The target is the molybdopterin synthase catalytic subunit from Bacillariophyta.

Target sequence: MADSSSTIEPLSDGKQPPSSFKQPLNDNTSNYLIQVSNTLPSHHEIQQFLTASNCGAISTFTGITRDNFAGKKVTALSYEGYTPMAIKELTNLCRDAHVKYPNVARMVAVHILGDCPVGEASVVVGSSSPHRREAIACTEYLIDELKGRVPIWKKEIYEGDEESVWKENVEWKDGRRRRVMVKEES

Starting minibinder: QEERRERAFAELVELMLRHFRKFSDSDYSREDRRDFKEYLLERIRKPFPDLSDEEIREIAARMERELERR

Structure prediction before any mutation:
């Protein structure tokens, strides 16, 4: 039985990569689709990436902009973030997920920067595995952890009124109480 | 008007301090954290270009205190 934890030694240059980046999975980044930019991969590209011959299941979550936040009508969200650290945090998230769900084969964690109008997708996470339970559980883990870990924040663009405040991407847990909301006008 | 601007400033600073604190306890190098700090300071300065160098240094000092909390 093949073991997904087996180490693949890089032979290309005869020198080992710096030890400061060694992981339990010995660099599985080729199995992760990580992207932080002003576009997202297409749904087709994501499904193609997640497709593997030893996998019978794909699970994805797509976050889309809705037209209301805290009772206000929104036309768009605007995302800003620090890409170098966001890429690193998403990569680490995928590594952590892989430790927790060792039979997952491939993962996606992609996020937009810039404007995301109502109805547009801002984030996709996903995974593929031999059977559905791991794919579903891994994908849920990815989205539950993603927004609290990456340095990406958003501004709500309101209909007709240009008052806005930069906000954390999402409040995901009870332990996160400190939220700053601008509410005195509008 | 001035009160709204002051509140927006305070909220932006608080948001950036919280993001900095989240990543101060990670396995990032000092150089990585320093680069992130500088990025966050620039994001504060952009909507508030009249900030003095002294005000920026005070915010940077607050970020360093977040590093010491953990």

Every structure and binding outcome here is computed, and none has been measured.

## Variant 1: R4N, M16F, R43I

How should this variant rank against the starting sequence in predicted binding? Far below it.

Binder Arg43 forms a salt bridge with target Glu80, whereas Ile43 only rests against Glu80 and Trp153. Phe16 keeps methionine's contact with target Trp153, and Asn4 loses arginine's contact with Glu185. The lost charge pair may matter, but binder Lys46 takes over pairing with Glu80 as the pose shifts, and no swap is tested alone.

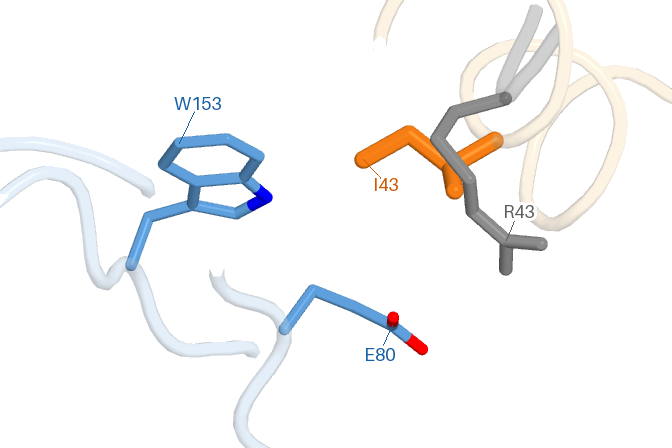
R43I beside target Glu80 and Trp153, with the old side chain gray, the new one orange and target residues blue. Only one of the repeated predictions is pictured each time, with dashes for its possible hydrogen bonds; the description keeps to bonds found in a majority of the models.

## Variant 2: L12I, F23H

Are these swaps bad news for predicted binding? Yes, very bad news.

Binder Phe23, in helix 1, lies against target Met85, Glu89, Arg149, Val150 and Pro151, while Leu12 only grazes Trp166. The variant cannot be placed confidently on the target, so its contacts are unknown and neither swap can be singled out.

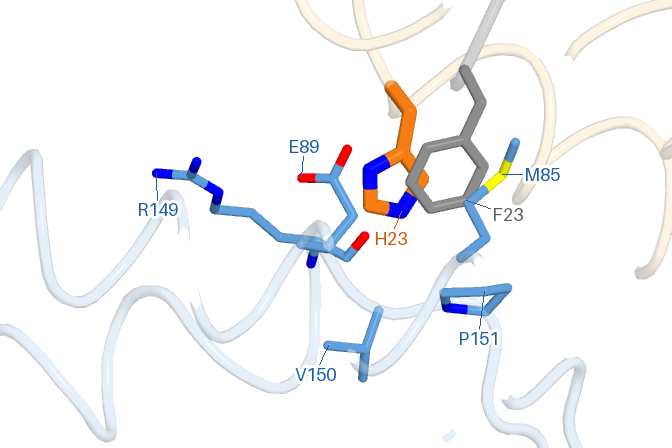
F23H laid onto the earlier pose, near target Met85, Glu89 and Arg149 to Pro151.

## Variant 3: L15W, R43M

Is this variant predicted to bind less or more avidly than the parent sequence? Much less avidly.

Binder Leu15 touches target Trp153 and Glu168. The larger Trp15 also reaches Pro151, but binder Met16 and His19 leave Trp153, and Lys22 loses its hydrogen bond to target Gly148. The indole may crowd helix 1 out of place, although Met43 also gives up the salt bridge to Glu80.

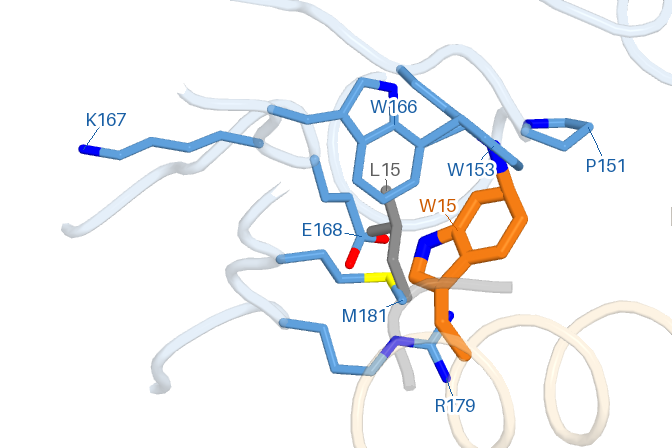
L15W among target residues including Pro151, Trp153 and Glu168.

## Variant 4: K22L

Does K22L enhance predicted binding? No, it reduces it.

Binder Lys22 donates a hydrogen bond to the backbone of target Gly148. Leucine has no side-chain donor and hardly reaches that residue, which probably explains the loss.

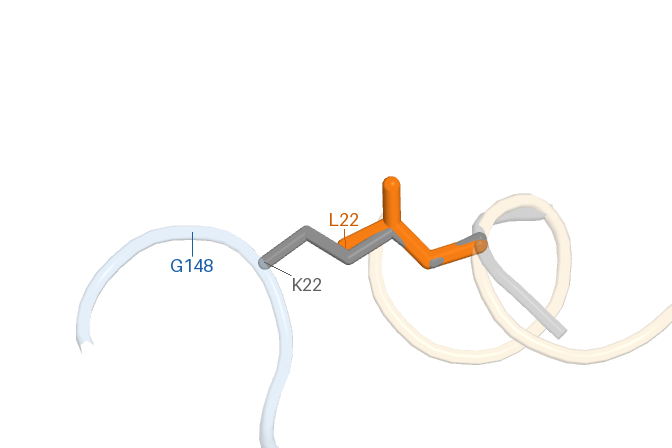
K22L near target Gly148, with the old binder laid onto the new pose.

## Variant 5: Y39F

Is the Y39F variant expected to bind less well than the parent sequence? No, it is predicted to bind better.

Binder Tyr39, in helix 2, hydrogen-bonds to the backbone of target Gly81 and sits against Gly81, Tyr82 and Trp153. Phenylalanine loses the bond but keeps the packing in a shifted pose. The ring seems to be what counts, and the hydroxyl may not repay the cost of shedding its water. Y39F is carried forward.

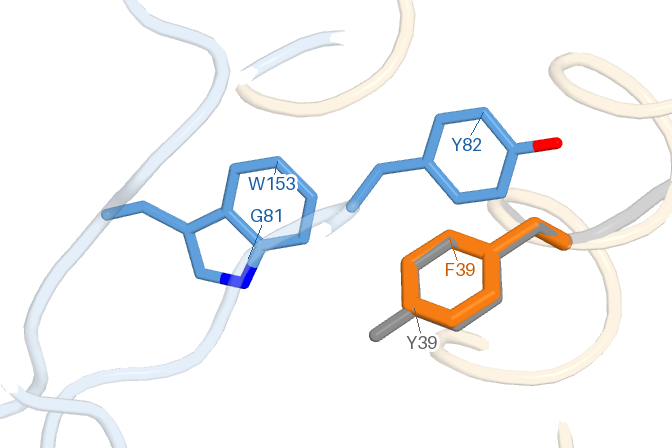
Y39F against target Gly81, Tyr82 and Trp153.

## Variant 6: L15V, E64Q

This variant is a better predicted binder than the parent sequence: agree or disagree? Disagree; it is modelled to bind worse.

Binder Leu15 covers target Trp153, but the shorter valine loses that contact and only brushes Glu168. Position 64, in helix 3, makes no lasting target contact either way, so the smaller side chain at 15 is the likelier cause.

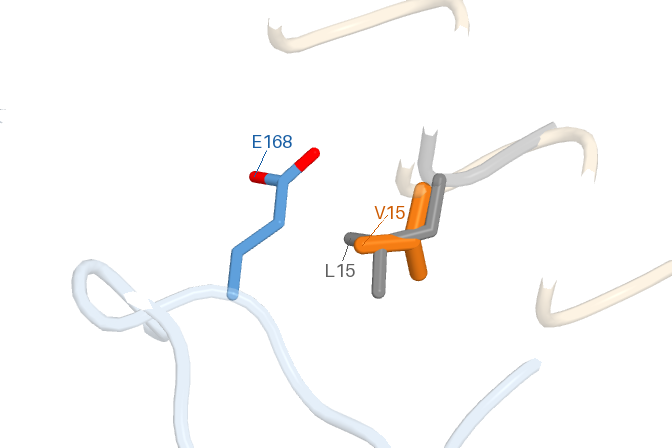
L15V near target Glu168.

## Variant 7: F23N, E38R

Where does this variant rank against the parent sequence in predicted binding? Far below it.

No reliable pose emerges. Binder Glu38 has no steady target contact to lose, whereas Phe23 lies over target Glu89 and Arg149 to Pro151. Replacing that ring with a small amide is the likelier problem, though the swaps are not separated.

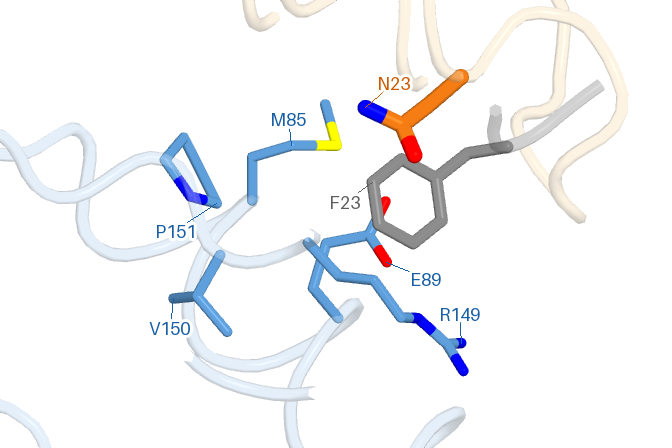
F23N near target Met85, Glu89 and Arg149 to Pro151.

## Variant 8: R34L

Is R34L bad news for predicted binding? No, neither good nor bad.

Neither arginine nor leucine at this helix 2 position holds a contact with the target. The pose shifts, but the parent sequence stays.

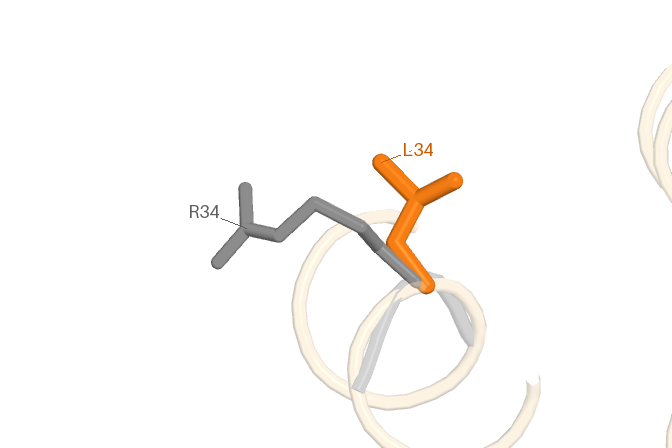
R34L, with no target residue close enough to draw.

## Variant 9: Y28F

Is the Y28F variant predicted to bind less or more avidly than the parent sequence? Much less avidly.

Tyr28, in a binder loop, rests on target Met85 and Lys88 and hydrogen-bonds to Glu89. Phenylalanine keeps the packing but cannot make that bond, and the backbone of binder Asp27 loses its bond to Lys88. Unlike the hydroxyl at 39, this one appears to anchor its surroundings.

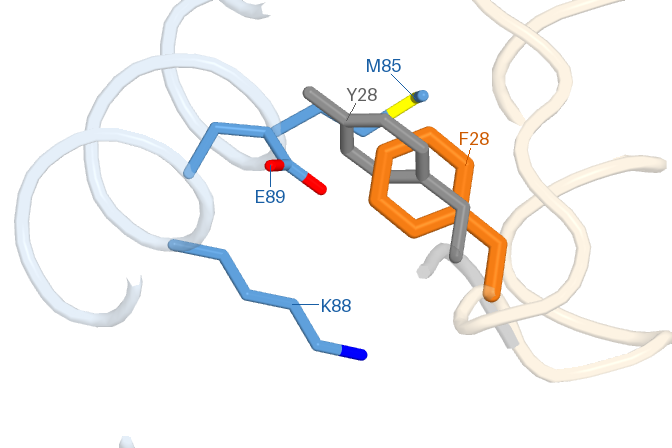
Y28F beside target Met85, Lys88 and Glu89.

## Variant 10: F23Y, R43K

Do these swaps enhance predicted binding? No, they reduce it sharply.

Binder Tyr23 keeps phenylalanine's contacts and adds hydrogen bonds to the backbone of target Arg149 and Val150. Lys43 preserves arginine's salt bridge with target Glu80. The pose shifts and binder Phe36 leaves target Pro151, but the contacts do not explain so large a drop.

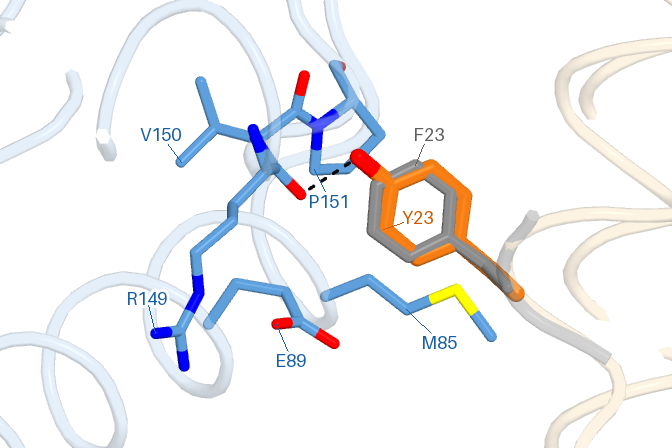
F23Y among target Met85, Glu89 and Arg149 to Pro151.

## Variant 11: E55D

Is the E55D variant expected to bind less well than the parent sequence? Yes, less well.

Binder position 55, in helix 3, has no steady target contact before or after, so contacts give no explanation. Aspartate suits helices less than glutamate does and might unsettle the fold.

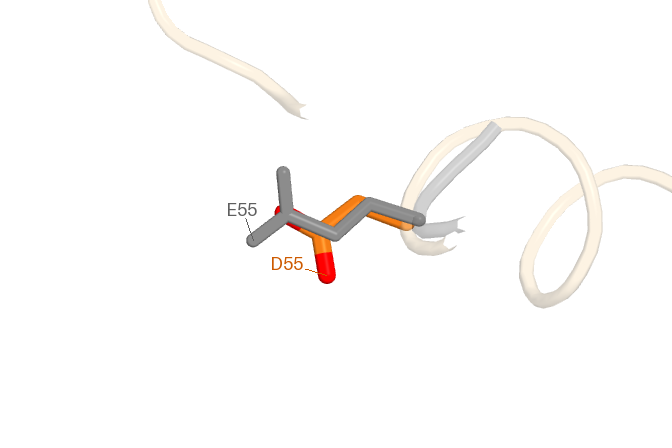
E55D, with no target residue near enough to show.

## Variant 12: K22H, Y28W

This variant is a better predicted binder than the parent sequence: agree or disagree? Disagree; it is modelled to bind far worse.

Binder His22 keeps the hydrogen bond to target Gly148, and Trp28 keeps the one to Glu89. However, Trp28 trades target Lys88 for Pro151, and binder Leu15 and Met16 come away from Trp153. The larger ring may displace the binder, though His22 could contribute.

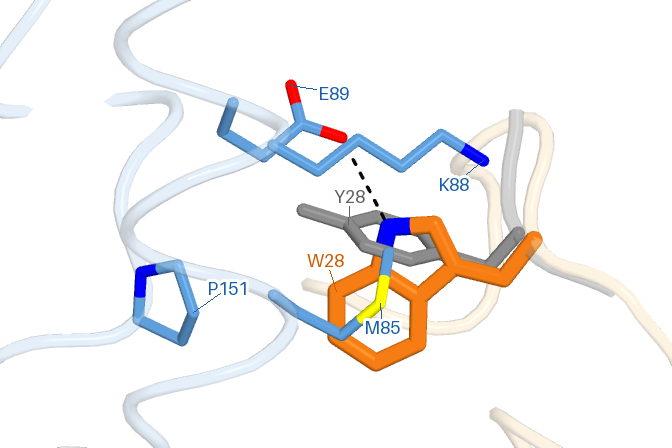
Y28W near target Met85, Lys88, Glu89 and Pro151.

## Variant 13: E11Q, D32E

How should this variant rank against the parent sequence in predicted binding? Above it.

Binder Asp32, in helix 2, only skims target Met85. Glutamate, longer by a methylene, forms a salt bridge with target Lys88. That plausibly explains the gain, since position 11 has no steady contact either way, but the swaps are tested together. Both are carried forward.

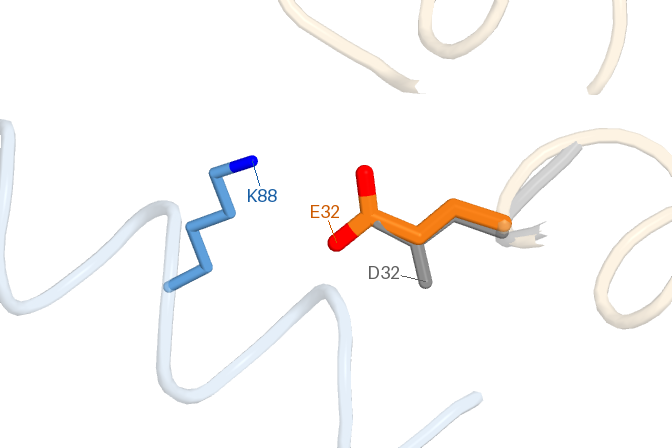
D32E beside target Lys88.

## Variant 14: F9Y, A10R, P47H

Are these swaps bad news for predicted binding? No, they are good news.

Binder Pro47 makes no lasting contact, whereas His47 hydrogen-bonds to target Glu80 and lies against Trp166. Position 9 stays out of contact, and Arg10 loses alanine's faint touch on target Met181. In the shifted pose, binder Arg4 and Gln11 bond to the backbone of target Asp161 and Trp166 respectively, and Arg7 pairs with Glu163. His47 is a plausible contributor, but credit cannot be divided. All three swaps are carried forward.

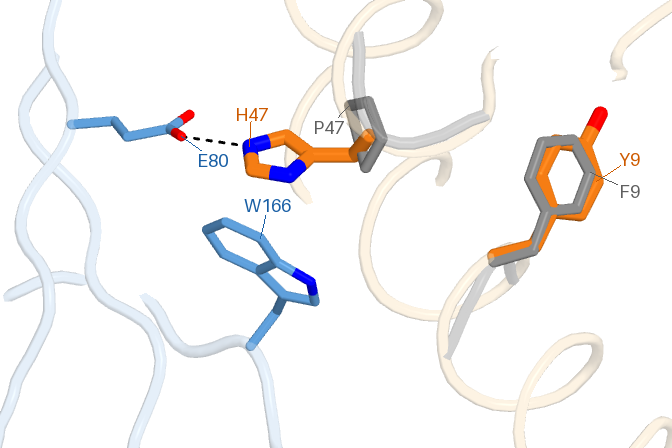
P47H and F9Y, with target Glu80 and Trp166.

## Variant 15: M16L, E38R, D50E

Is this variant predicted to bind less or more avidly than the parent sequence? About equally avidly.

Binder Leu16 touches target Trp153 as methionine does, and positions 38 and 50 remain off the interface. The apparent tolerance of E38R strengthens the suspicion against F23N in variant 7. The parent sequence stays.

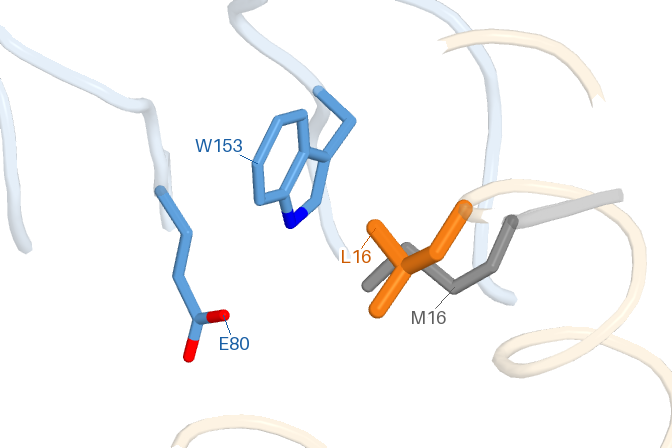
M16L near target Glu80 and Trp153.

## Variant 16: F23H

Does F23H enhance predicted binding? No, it is essentially unaltered.

Binder His23 keeps phenylalanine's contacts with target Glu89 and Pro151. It gives up packing on Arg149 and Val150, but touches Met85 and hydrogen-bonds to the Arg149 backbone, apparently an even trade. Variant 2 may therefore have suffered from L12I or from its different parent sequence. Phe23 is retained.

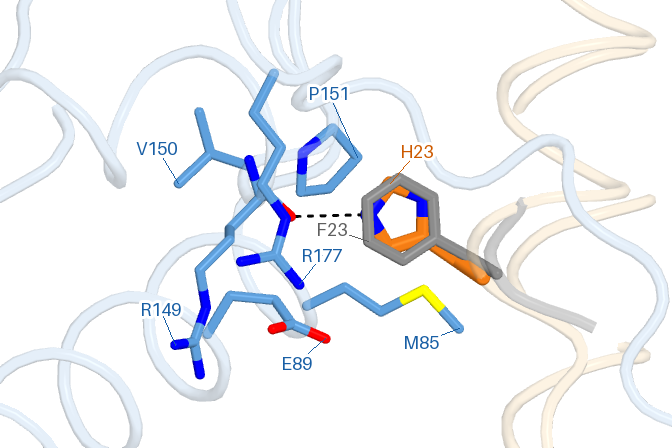
F23H among target residues including Met85, Glu89, Arg149 and Pro151.

## Variant 17: E32Y

Is the E32Y variant expected to bind less well than the parent sequence? Yes, less well.

Binder Glu32 pairs with target Lys88, whereas the uncharged tyrosine only grazes Pro84 and Met85. Binder Phe23 also loses contact with target Glu89. This lone swap supports the idea that the salt bridge is useful.

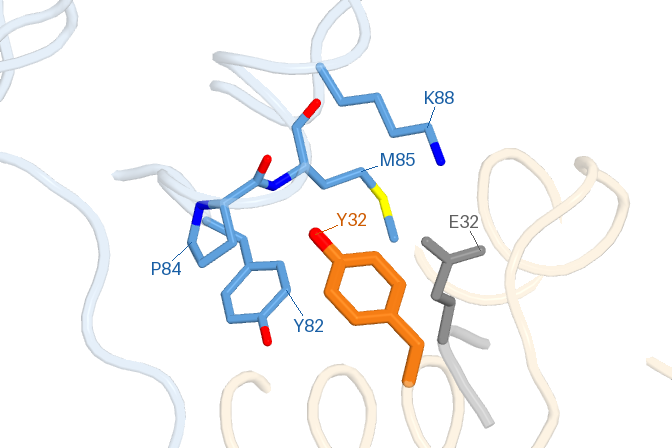
E32Y near target Tyr82, Pro84, Met85 and Lys88.

## What this target wants

The best design is variant 14, carrying F9Y, A10R, E11Q, D32E, Y39F and P47H. It has a confidently modelled interface and is predicted to bind far better than the start.

Final sequence: QEERRERAYRQLVELMLRHFRKFSDSDYSREERRDFKEFLLERIRKHFPDLSDEEIREIAARMERELERR

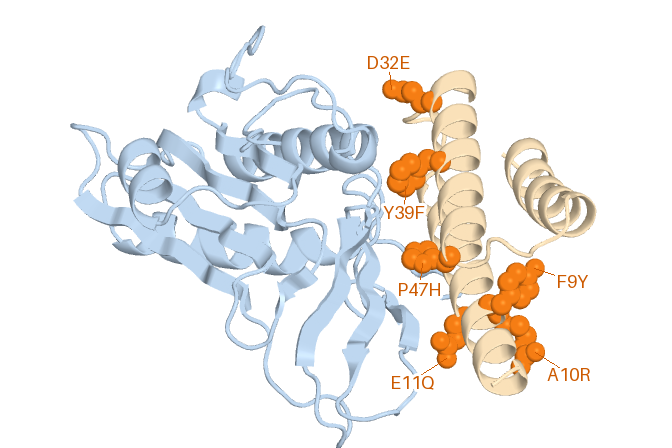
The final complex, with the target pale blue, the binder pale orange and side chains that differ from the start as orange spheres.

The predictions favor a largely nonpolar core over target Trp153, Pro151, Tyr82 and Met85, supplied by binder Leu15, Met16, His19, Phe23, Phe36, Phe39 and Leu40. Leucine appears the right size at 15 and is tolerated at 16. Phenylalanine beats tyrosine at 39, and position 23 accepts phenylalanine or, in the final background, histidine.

Around that core, they favor polar side chains that reach target partners: Lys22 for the Gly148 backbone, Tyr28 for Glu89, Glu32 for Lys88, and Arg43 and His47 for Glu80. Binder Arg4, Arg7, Gln11 and Arg18 add polar contacts along target Asp161 to Glu168. Of these polar positions, only 22, 28 and 32 are tested singly.

The predictions argue against K22L, Y28F and E32Y, which each remove a polar link, and against E55D despite its lack of target contact. Resizing Leu15, replacing Arg43, and placing asparagine or tyrosine at 23 or tryptophan at 28 also look risky, though these are seen only alongside other swaps.